Engineer: The target is a secreted protein, or possibly one domain of it: MAFQTEFEFTLPKGYVDGEGNLHRQGIMRLATAADEVLPLKDPRVQQNPAYLTVILLSRVMVKLGSLPEVNPRIVEGLFVSDLSYLQEFYRQINDGGAAQVKAVCPRCEHAFTMELAPGE

The starting antibody Fv, numbered sequentially along each chain, is: VH: QVQLVQSGAEVKKPGSSVKVSCKASGYTFLRHFMSWVRQAPGQGLEWIGGIIPLVGKPNYNAKFQGRVTITVDKSTTTAYMELSSLRSEDTAVYFCARGGRGPLYLYMAVWGQGTTVTVSS VL: DIQMTQSPSSLSASVGDRVTITCKASQSVINFLAWYQQKPGKAPKFLIYAASNLESGVPDRFSGSGSGTDFTLTISSLQPEDFATYFCQQYRFLPWTFGQGTKLEIK

Computed backbone of the complex, before any changes:
Amino acid sequence: MAFQTEFEFTLPKGYVDGEGNLHRQGIMRLATAADEVLPLKDPRVQQNPAYLTVILLSRVMVKLGSLPEVNPRIVEGLFVSDLSYLQEFYRQINDGGAAQVKAVCPRCEHAFTMELAPGE
Amino acid sequence: QVQLVQSGAEVKKPGSSVKVSCKASGYTFLRHFMSWVRQAPGQGLEWIGGIIPLVGKPNYNAKFQGRVTITVDKSTTTAYMELSSLRSEDTAVYFCARGGRGPLYLYMAVWGQGTTVTVSS
Amino acid sequence: DIQMTQSPSSLSASVGDRVTITCKASQSVINFLAWYQQKPGKAPKFLIYAASNLESGVPDRFSGSGSGTDFTLTISSLQPEDFATYFCQQYRFLPWTFGQGTKLEIK
Repeated sequence: MAFQTEFEFTLPKGYVDGEGNLHRQGIMRLATAADEVLPLKDPRVQQNPAYLTVILLSRVMVKLGSLPEVNPRIVEGLFVSDLSYLQEFYRQINDGGAAQVKAVCPRCEHAFTMELAPGE
Repeated sequence: QVQLVQSGAEVKKPGSSVKVSCKASGYTFLRHFMSWVRQAPGQGLEWIGGIIPLVGKPNYNAKFQGRVTITVDKSTTTAYMELSSLRSEDTAVYFCARGGRGPLYLYMAVWGQGTTVTVSS
Repeated sequence: DIQMTQSPSSLSASVGDRVTITCKASQSVINFLAWYQQKPGKAPKFLIYAASNLESGVPDRFSGSGSGTDFTLTISSLQPEDFATYFCQQYRFLPWTFGQGTKLEIK
């Protein structure tokens, strides 16, 4: 009954690595405040705010196929349809998860559904 | 719910300045991009500039260089846009607009009601 | 600055018609493209981000497609409330820029 912080996804097309291997299955975790604040300090983001997408997604993608890591270069190499999919997936788990989060009240034993504050 | 409520209409003379306010509520003010956009009568939309309140450093469209100042008051969750050295072509409706949820979404998801600024001699 | 050019500038259509509006960027914006609807006297209403992702509450008769420089907004079966002006906007490179608008009128 643990709070879910990691979510499995399947890319529509998949990432093709330098050896020609296809990576479609992955895991994205919930974003923290640090994930949203720290990328704002990156010079590439200051130069081009759209680069936020690359850095933020690379921080929260825990796994993509058998790749040893997911870094900004991997995200830059995604097909555009996969990028659009991941942007929406990020929104769903951070917003939808917040709207549908099951919680256990610390002062009672009952589980209940609560809506978390917007924008957190 | 999420609201952006702007200050009222203004009538200004050429050479003066205007400061439009945008009071934000219903969300975490600090982490959403806040843009200012204007629309002259019968015209399209023009981005003036924007700011992420947490970062505090505004970005401006070079077209308005030297004439626009965008600021925020974190304690009142209010954004401001001040445009100086007004000309008749600055007559427009001025909108504030918030980005989507979080810094990943820099487009303009939520819009204020608009503030009409009329510059006439 | 990235120039955004919409086609057509205006069009007339009947309720039930399928409508297509195009938007061309002067250089690649990848998928950093949004669509807005605006009715007279009102603020723009956000419809689509990342070229194809519909905002919550937007009817599914609206769809977006494209990448790079060429983008399309489609309304599959026009409803009376869809008569408005539509704008595309890129958010890849500052300054953010909008297309000139496409006015959709009832025939």

Analyst: The structures and binding effects here are model predictions, not experimental findings.

Engineer: The first candidate is heavy-chain Y105M + light-chain N31W. What does it replace?

Analyst: Tyr105 rests against target Arg91 and hydrogen-bonds to the backbone of Gln87 and Arg91. Asn31 touches target Val80 and hydrogen-bonds to Ser84 and Gln87. By the model, the candidate is far less likely to bind, so the start remains the reference. No reliable pose emerges. Lost hydrogen bonds may matter, but neither mutation can be blamed alone.

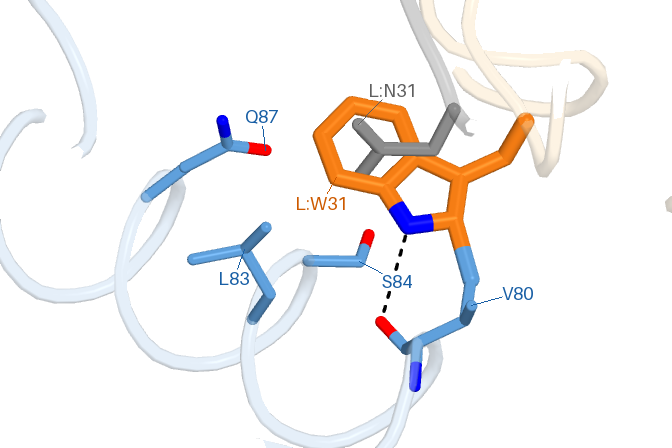
Light-chain N31W (old side chain gray, new orange) beside target Val80, Leu83, Ser84 and Gln87 (blue). In every panel, a dashed line is a polar contact in that particular model; some don't hold up in repeat predictions, and the text doesn't count them.

Engineer: What about light-chain W96M?

Analyst: Trp96, in CDR-L3, lies against target Pro49. The mutation is predicted to be harmful and is dropped. The model cannot place this antibody confidently, but methionine plausibly misses the broad aromatic face that suits a proline ring.

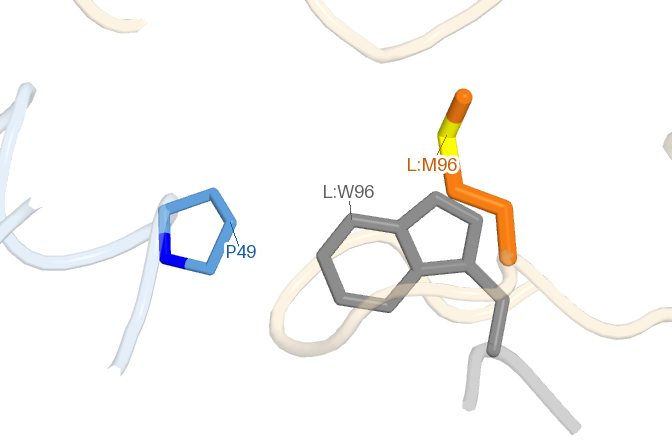
Light-chain W96M with target Pro49.

Engineer: How does heavy-chain P58A + Y105F fare?

Analyst: Pro58, in CDR-H2, has no consistent target contact, while Tyr105, in CDR-H3, bonds to the backbone of target Gln87 and Arg91. Predicted affinity is higher, and this becomes the reference. Ala58 also lacks a steady partner, and Phe105 nestles against target Gln87, Tyr90 and Arg91. A ring may be enough without the hydroxyl, though Ala58 could contribute indirectly.

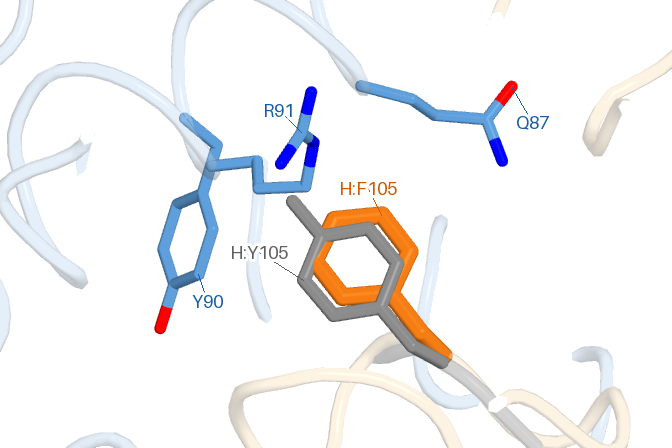
Heavy-chain Y105F with target Gln87, Tyr90 and Arg91.

Engineer: And light-chain A50D?

Analyst: Ala50, in CDR-L2, hydrogen-bonds through its backbone to target Ser84. The candidate is predicted to bind far worse, so alanine stays. Asp50 only grazes target Gln87. Light-chain Asn53 also loses its bond to Ser84, and heavy-chain Phe105 leaves target Tyr90. A carboxylate may be costly to bury this close to the helix.

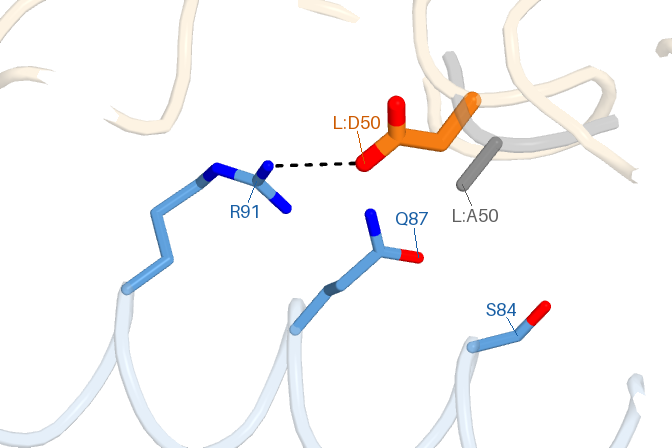
Light-chain A50D with target Ser84, Gln87 and Arg91.

Engineer: What happens with heavy-chain R31N + light-chain N53R?

Analyst: Arg31, in CDR-H1, touches target Ala33, and Asn53, in CDR-L2, bonds to the backbone of target Ser84. Predicted affinity is lower, and the reference stands. Heavy-chain Asn31 merely brushes target Glu36 and Leu40, while Arg53 trades the hydrogen bond for packing against target Glu88. Heavy-chain Pro103 gains contact with target Leu52, apparently without making up the loss. Either mutation could be responsible.

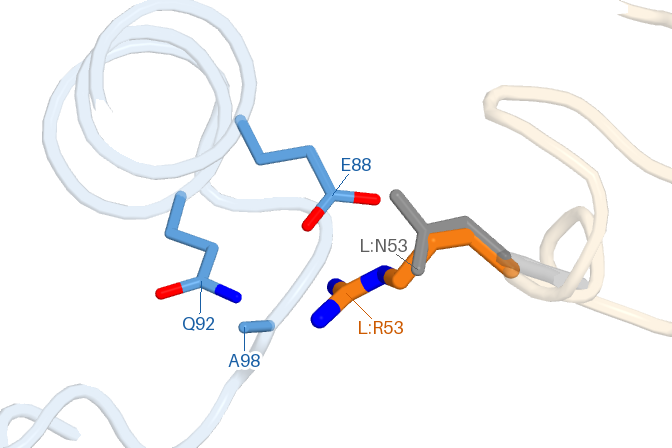
Light-chain N53R with target Glu88, Gln92 and Ala98, the old binder overlaid on the new pose.

Engineer: What does heavy-chain L106V do?

Analyst: Leu106, in CDR-H3, sits against target Pro49. The mutation is predicted to be helpful and is carried forward. Val106 meets both Pro49 and its neighbor Ala50. Heavy-chain Phe33 and Ile52 gain target Pro49 and Gln46, respectively, and heavy-chain Leu54 moves from Val37 to Leu40. Meanwhile, heavy-chain Arg101 and Pro103 lose packing with target Asp95 and Glu36. The shorter side chain may let the heavy chain settle differently.

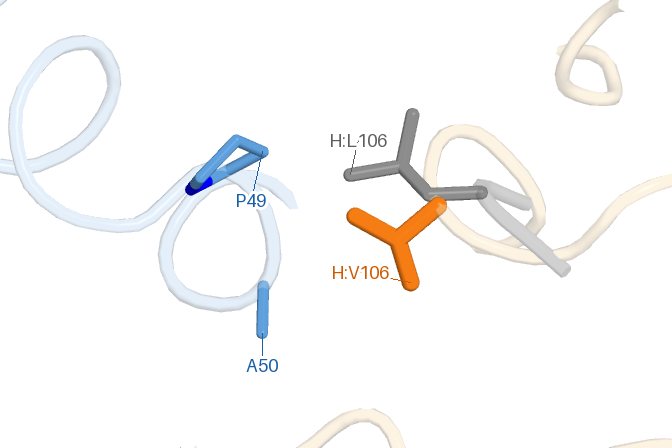
Heavy-chain L106V with target Pro49 and Ala50.

Engineer: Next is heavy-chain P103L + light-chain F93N. Where do those sit?

Analyst: Pro103, in CDR-H3, now touches target Thr53, Gln87 and Tyr90, with a backbone hydrogen bond to Thr53. Phe93, in CDR-L3, skims target Asn48. The pair is predicted to bind better and becomes the reference. Leu103 loses the hydrogen bond but keeps the packing and adds target Leu56 and Leu57, while Asn93 remains peripheral. In the light chain, Ser52 replaces Asn31 and Ala50 in bonding to target Ser84. Fuller coverage of a hydrophobic patch is a likely explanation, although the mutations are not separated.

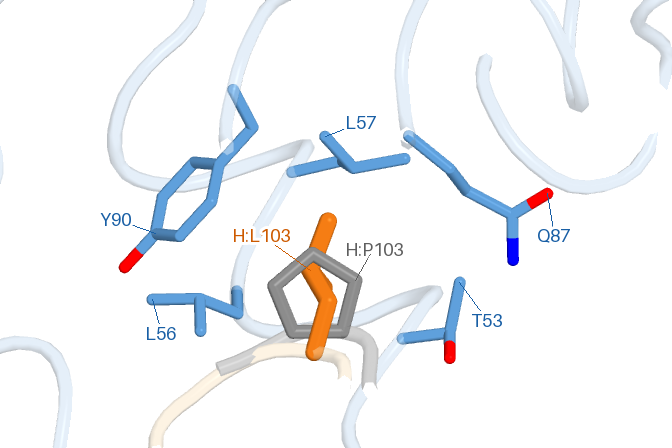
Heavy-chain P103L with target Thr53, Leu56, Leu57, Gln87 and Tyr90.

Engineer: How about heavy-chain R101H + G102K, in the same loop?

Analyst: Arg101 forms a salt bridge with target Glu36, and Gly102 lightly touches target Glu36, Leu52, Leu56 and Tyr90. This candidate is less likely to bind, by the model, and is set aside. His101 hydrogen-bonds to target Asp95, while Lys102 takes over the Glu36 bridge and meets Tyr90. CDR-H2 loses contacts with target Lys41 and Gln46, so the new arrangement may come at a neighboring loop's expense.

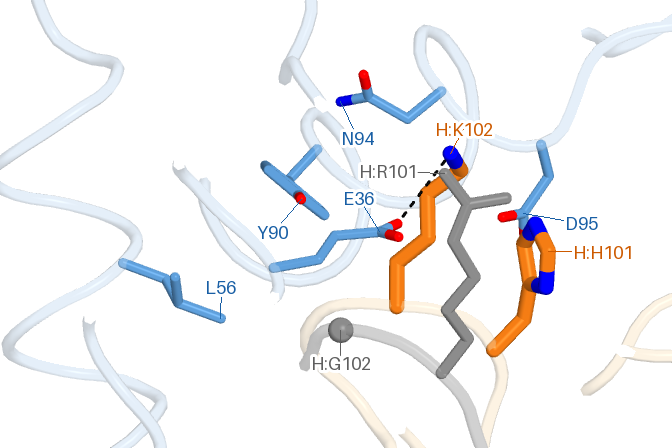
Heavy-chain R101H + G102K with target Glu36, Leu56, Tyr90, Asn94 and Asp95.

Engineer: And heavy-chain R31K + R101F?

Analyst: Arg31 now leans on target Val37, and Arg101 pairs with target Glu36. Predicted affinity is far lower, so both arginines stay. Lys31 has no stable contact, and Phe101 lies against target Tyr90, Asn94 and Asp95. The pose shifts, giving heavy-chain Leu104 new packing but costing contacts with target Leu40, Gln46 and Pro49. Losing the salt bridge may unseat the antibody, though R31K could share the blame.

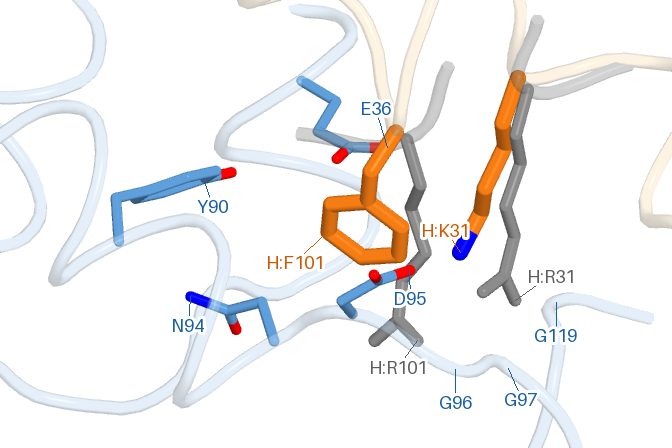
Heavy-chain R31K + R101F with target Glu36, Tyr90, Asn94 and Asp95, the old binder overlaid on the new pose.

Engineer: What comes of light-chain N53L?

Analyst: Asn53 still bonds to the backbone of target Ser84. By the model, the candidate is more likely to bind, making it the new reference. Leu53 packs along target Gln87 and Glu88. Light-chain Asn31 regains its Ser84 bond as light-chain Ser52 loses its own. Leucine may suit the aliphatic stems of those polar side chains. Arginine also reaches Glu88, but its companion mutation prevents a clean comparison.

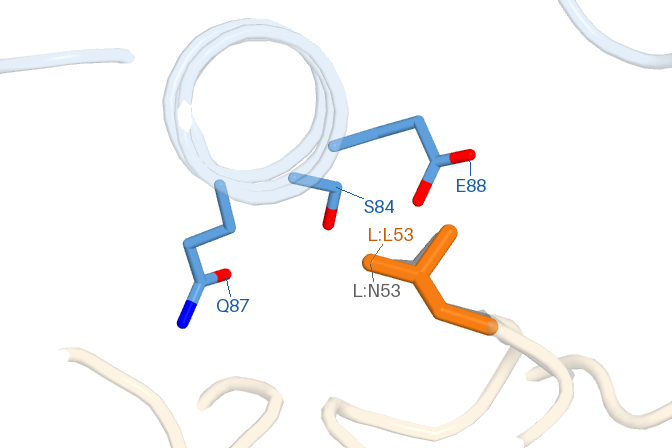
Light-chain N53L with target Ser84, Gln87 and Glu88.

Engineer: How does heavy-chain G102K + L103M compare?

Analyst: Gly102 grazes target Glu36, Leu52 and Leu56, while Leu103 covers target Thr53, Leu56, Leu57, Gln87 and Tyr90. The pair is predicted to be harmful and is not kept. Lys102 makes a salt bridge with Glu36, but heavy-chain Arg101 stops packing there, and Met103 misses Leu56 and Gln87. Lysine may crowd the loop, or methionine may fill the patch less well.

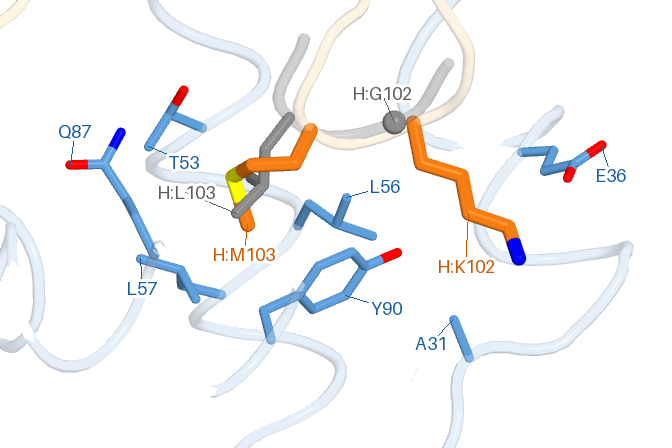
Heavy-chain G102K + L103M with target Ala31, Glu36, Thr53, Leu56, Leu57, Gln87 and Tyr90.

Engineer: What about light-chain N31S?

Analyst: Asn31, in CDR-L1, touches target Val80 and bonds to Ser84 and Gln87. With serine, the antibody is predicted to bind far worse, so asparagine remains. There is no dependable pose to inspect, but serine is probably too short to reproduce the amide's hydrogen bonds.

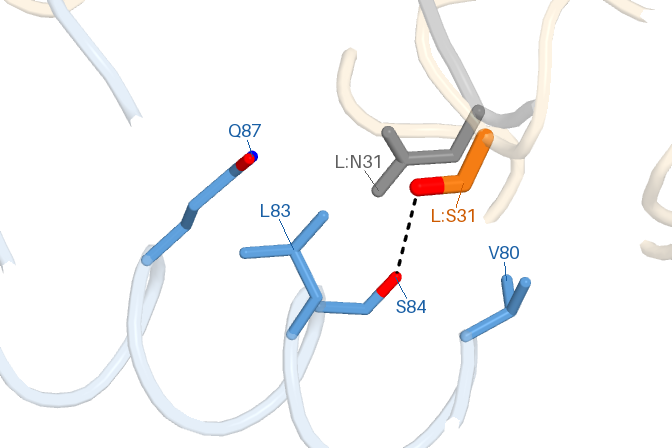
Light-chain N31S with target Val80, Leu83, Ser84 and Gln87.

Engineer: And light-chain R92Y?

Analyst: Arg92, in CDR-L3, hydrogen-bonds through its backbone to target Asn48. The mutation is predicted to be harmless but brings no clear gain, and the reference is unchanged. Tyr92 keeps that bond, which may explain the tolerance.

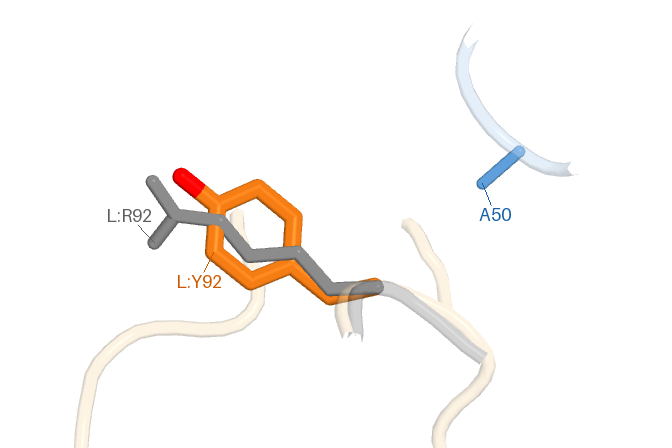
Light-chain R92Y with target Ala50.

Engineer: What does heavy-chain F33Y + light-chain L94V do?

Analyst: Both original residues rest on target Pro49. Predicted affinity is about the same, and neither mutation is adopted. Tyr33 keeps the contact, while Val94 only brushes target Gln47 and Pro49. Light-chain Phe32 and Tyr49 gain packing with target Thr53 and Arg91, perhaps compensating.

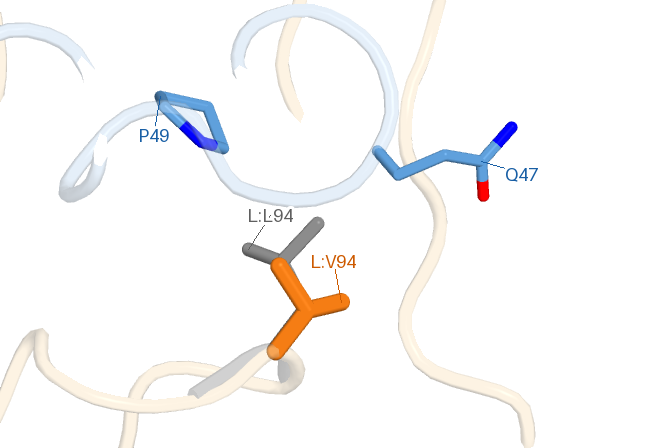
Light-chain L94V with target Gln47 and Pro49.

Engineer: How about light-chain R92T?

Analyst: The reference still has Arg92 and its backbone bond to target Asn48. This mutation is predicted to be very harmful and is discarded. Thr92 loses the bond and scarcely reaches target Asn48 and Ala50. Since tyrosine is tolerated, lost charge is an unlikely cause. Threonine's branching next to the backbone may instead distort the loop.

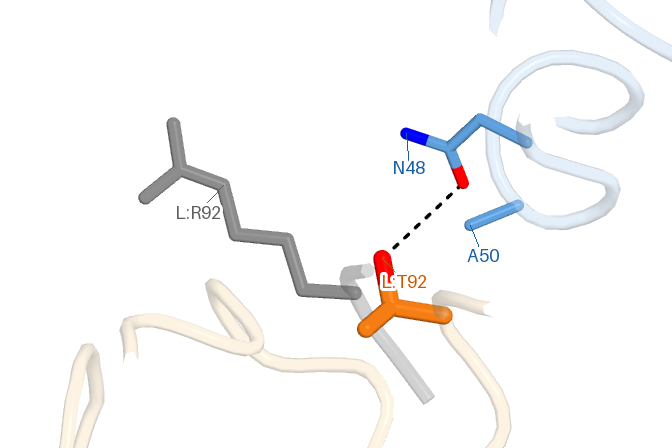
Light-chain R92T with target Asn48 and Ala50.

Engineer: Which design is best overall?

Analyst: The one carrying heavy-chain P58A + P103L + Y105F + L106V and light-chain N53L + F93N. It has a confidently modelled interface and is predicted to bind far better than the start: VH: QVQLVQSGAEVKKPGSSVKVSCKASGYTFLRHFMSWVRQAPGQGLEWIGGIIPLVGKANYNAKFQGRVTITVDKSTTTAYMELSSLRSEDTAVYFCARGGRGLLFVYMAVWGQGTTVTVSS VL: DIQMTQSPSSLSASVGDRVTITCKASQSVINFLAWYQQKPGKAPKFLIYAASLLESGVPDRFSGSGSGTDFTLTISSLQPEDFATYFCQQYRNLPWTFGQGTKLEIK

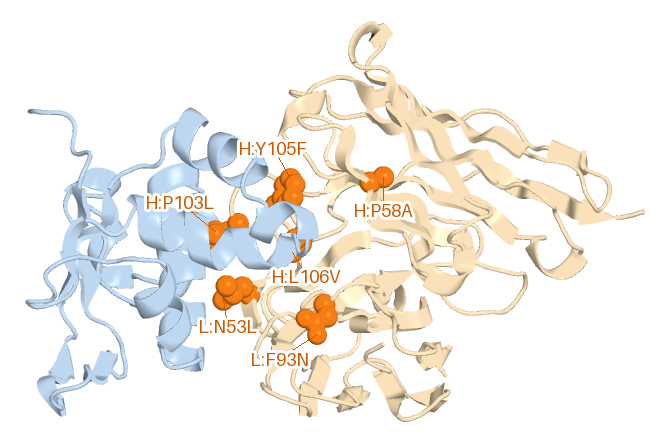
The final complex, target pale blue and binder pale orange, with side chains that differ from the start as orange spheres.

Engineer: What does this target want from a binder?

Analyst: The predictions favor a hydrophobic center with polar anchors around it. Heavy-chain Leu103 covers the patch formed by target Thr53, Leu56, Leu57 and Tyr90. Target Pro49 is surrounded by aromatic and aliphatic side chains: heavy-chain Phe33, Phe105 and compact Val106, plus light-chain Leu94 and Trp96. Phe105 ends up against target Leu40, Pro49 and Leu52, away from its earlier partners, so its precise role is less certain.

Along the target helix from Val80 to Asp95, the model prefers a hydrogen-bonding asparagine at light-chain position 31, a small alanine at 50 and a leucine at 53. Heavy-chain Arg101 supplies a positive charge for target Glu36 and Asp95, and light-chain Glu55 pairs with target Arg91. Light-chain position 92 accepts arginine or tyrosine, both preserving the backbone bond to target Asn48.

In the light chain, the predictions argue against shortening Asn31, putting an acid at 50, placing threonine at 92 or removing the ring at 96. They also disfavor replacing heavy-chain Arg31 or Arg101 and putting lysine at heavy-chain 102, though that evidence comes only from paired mutations.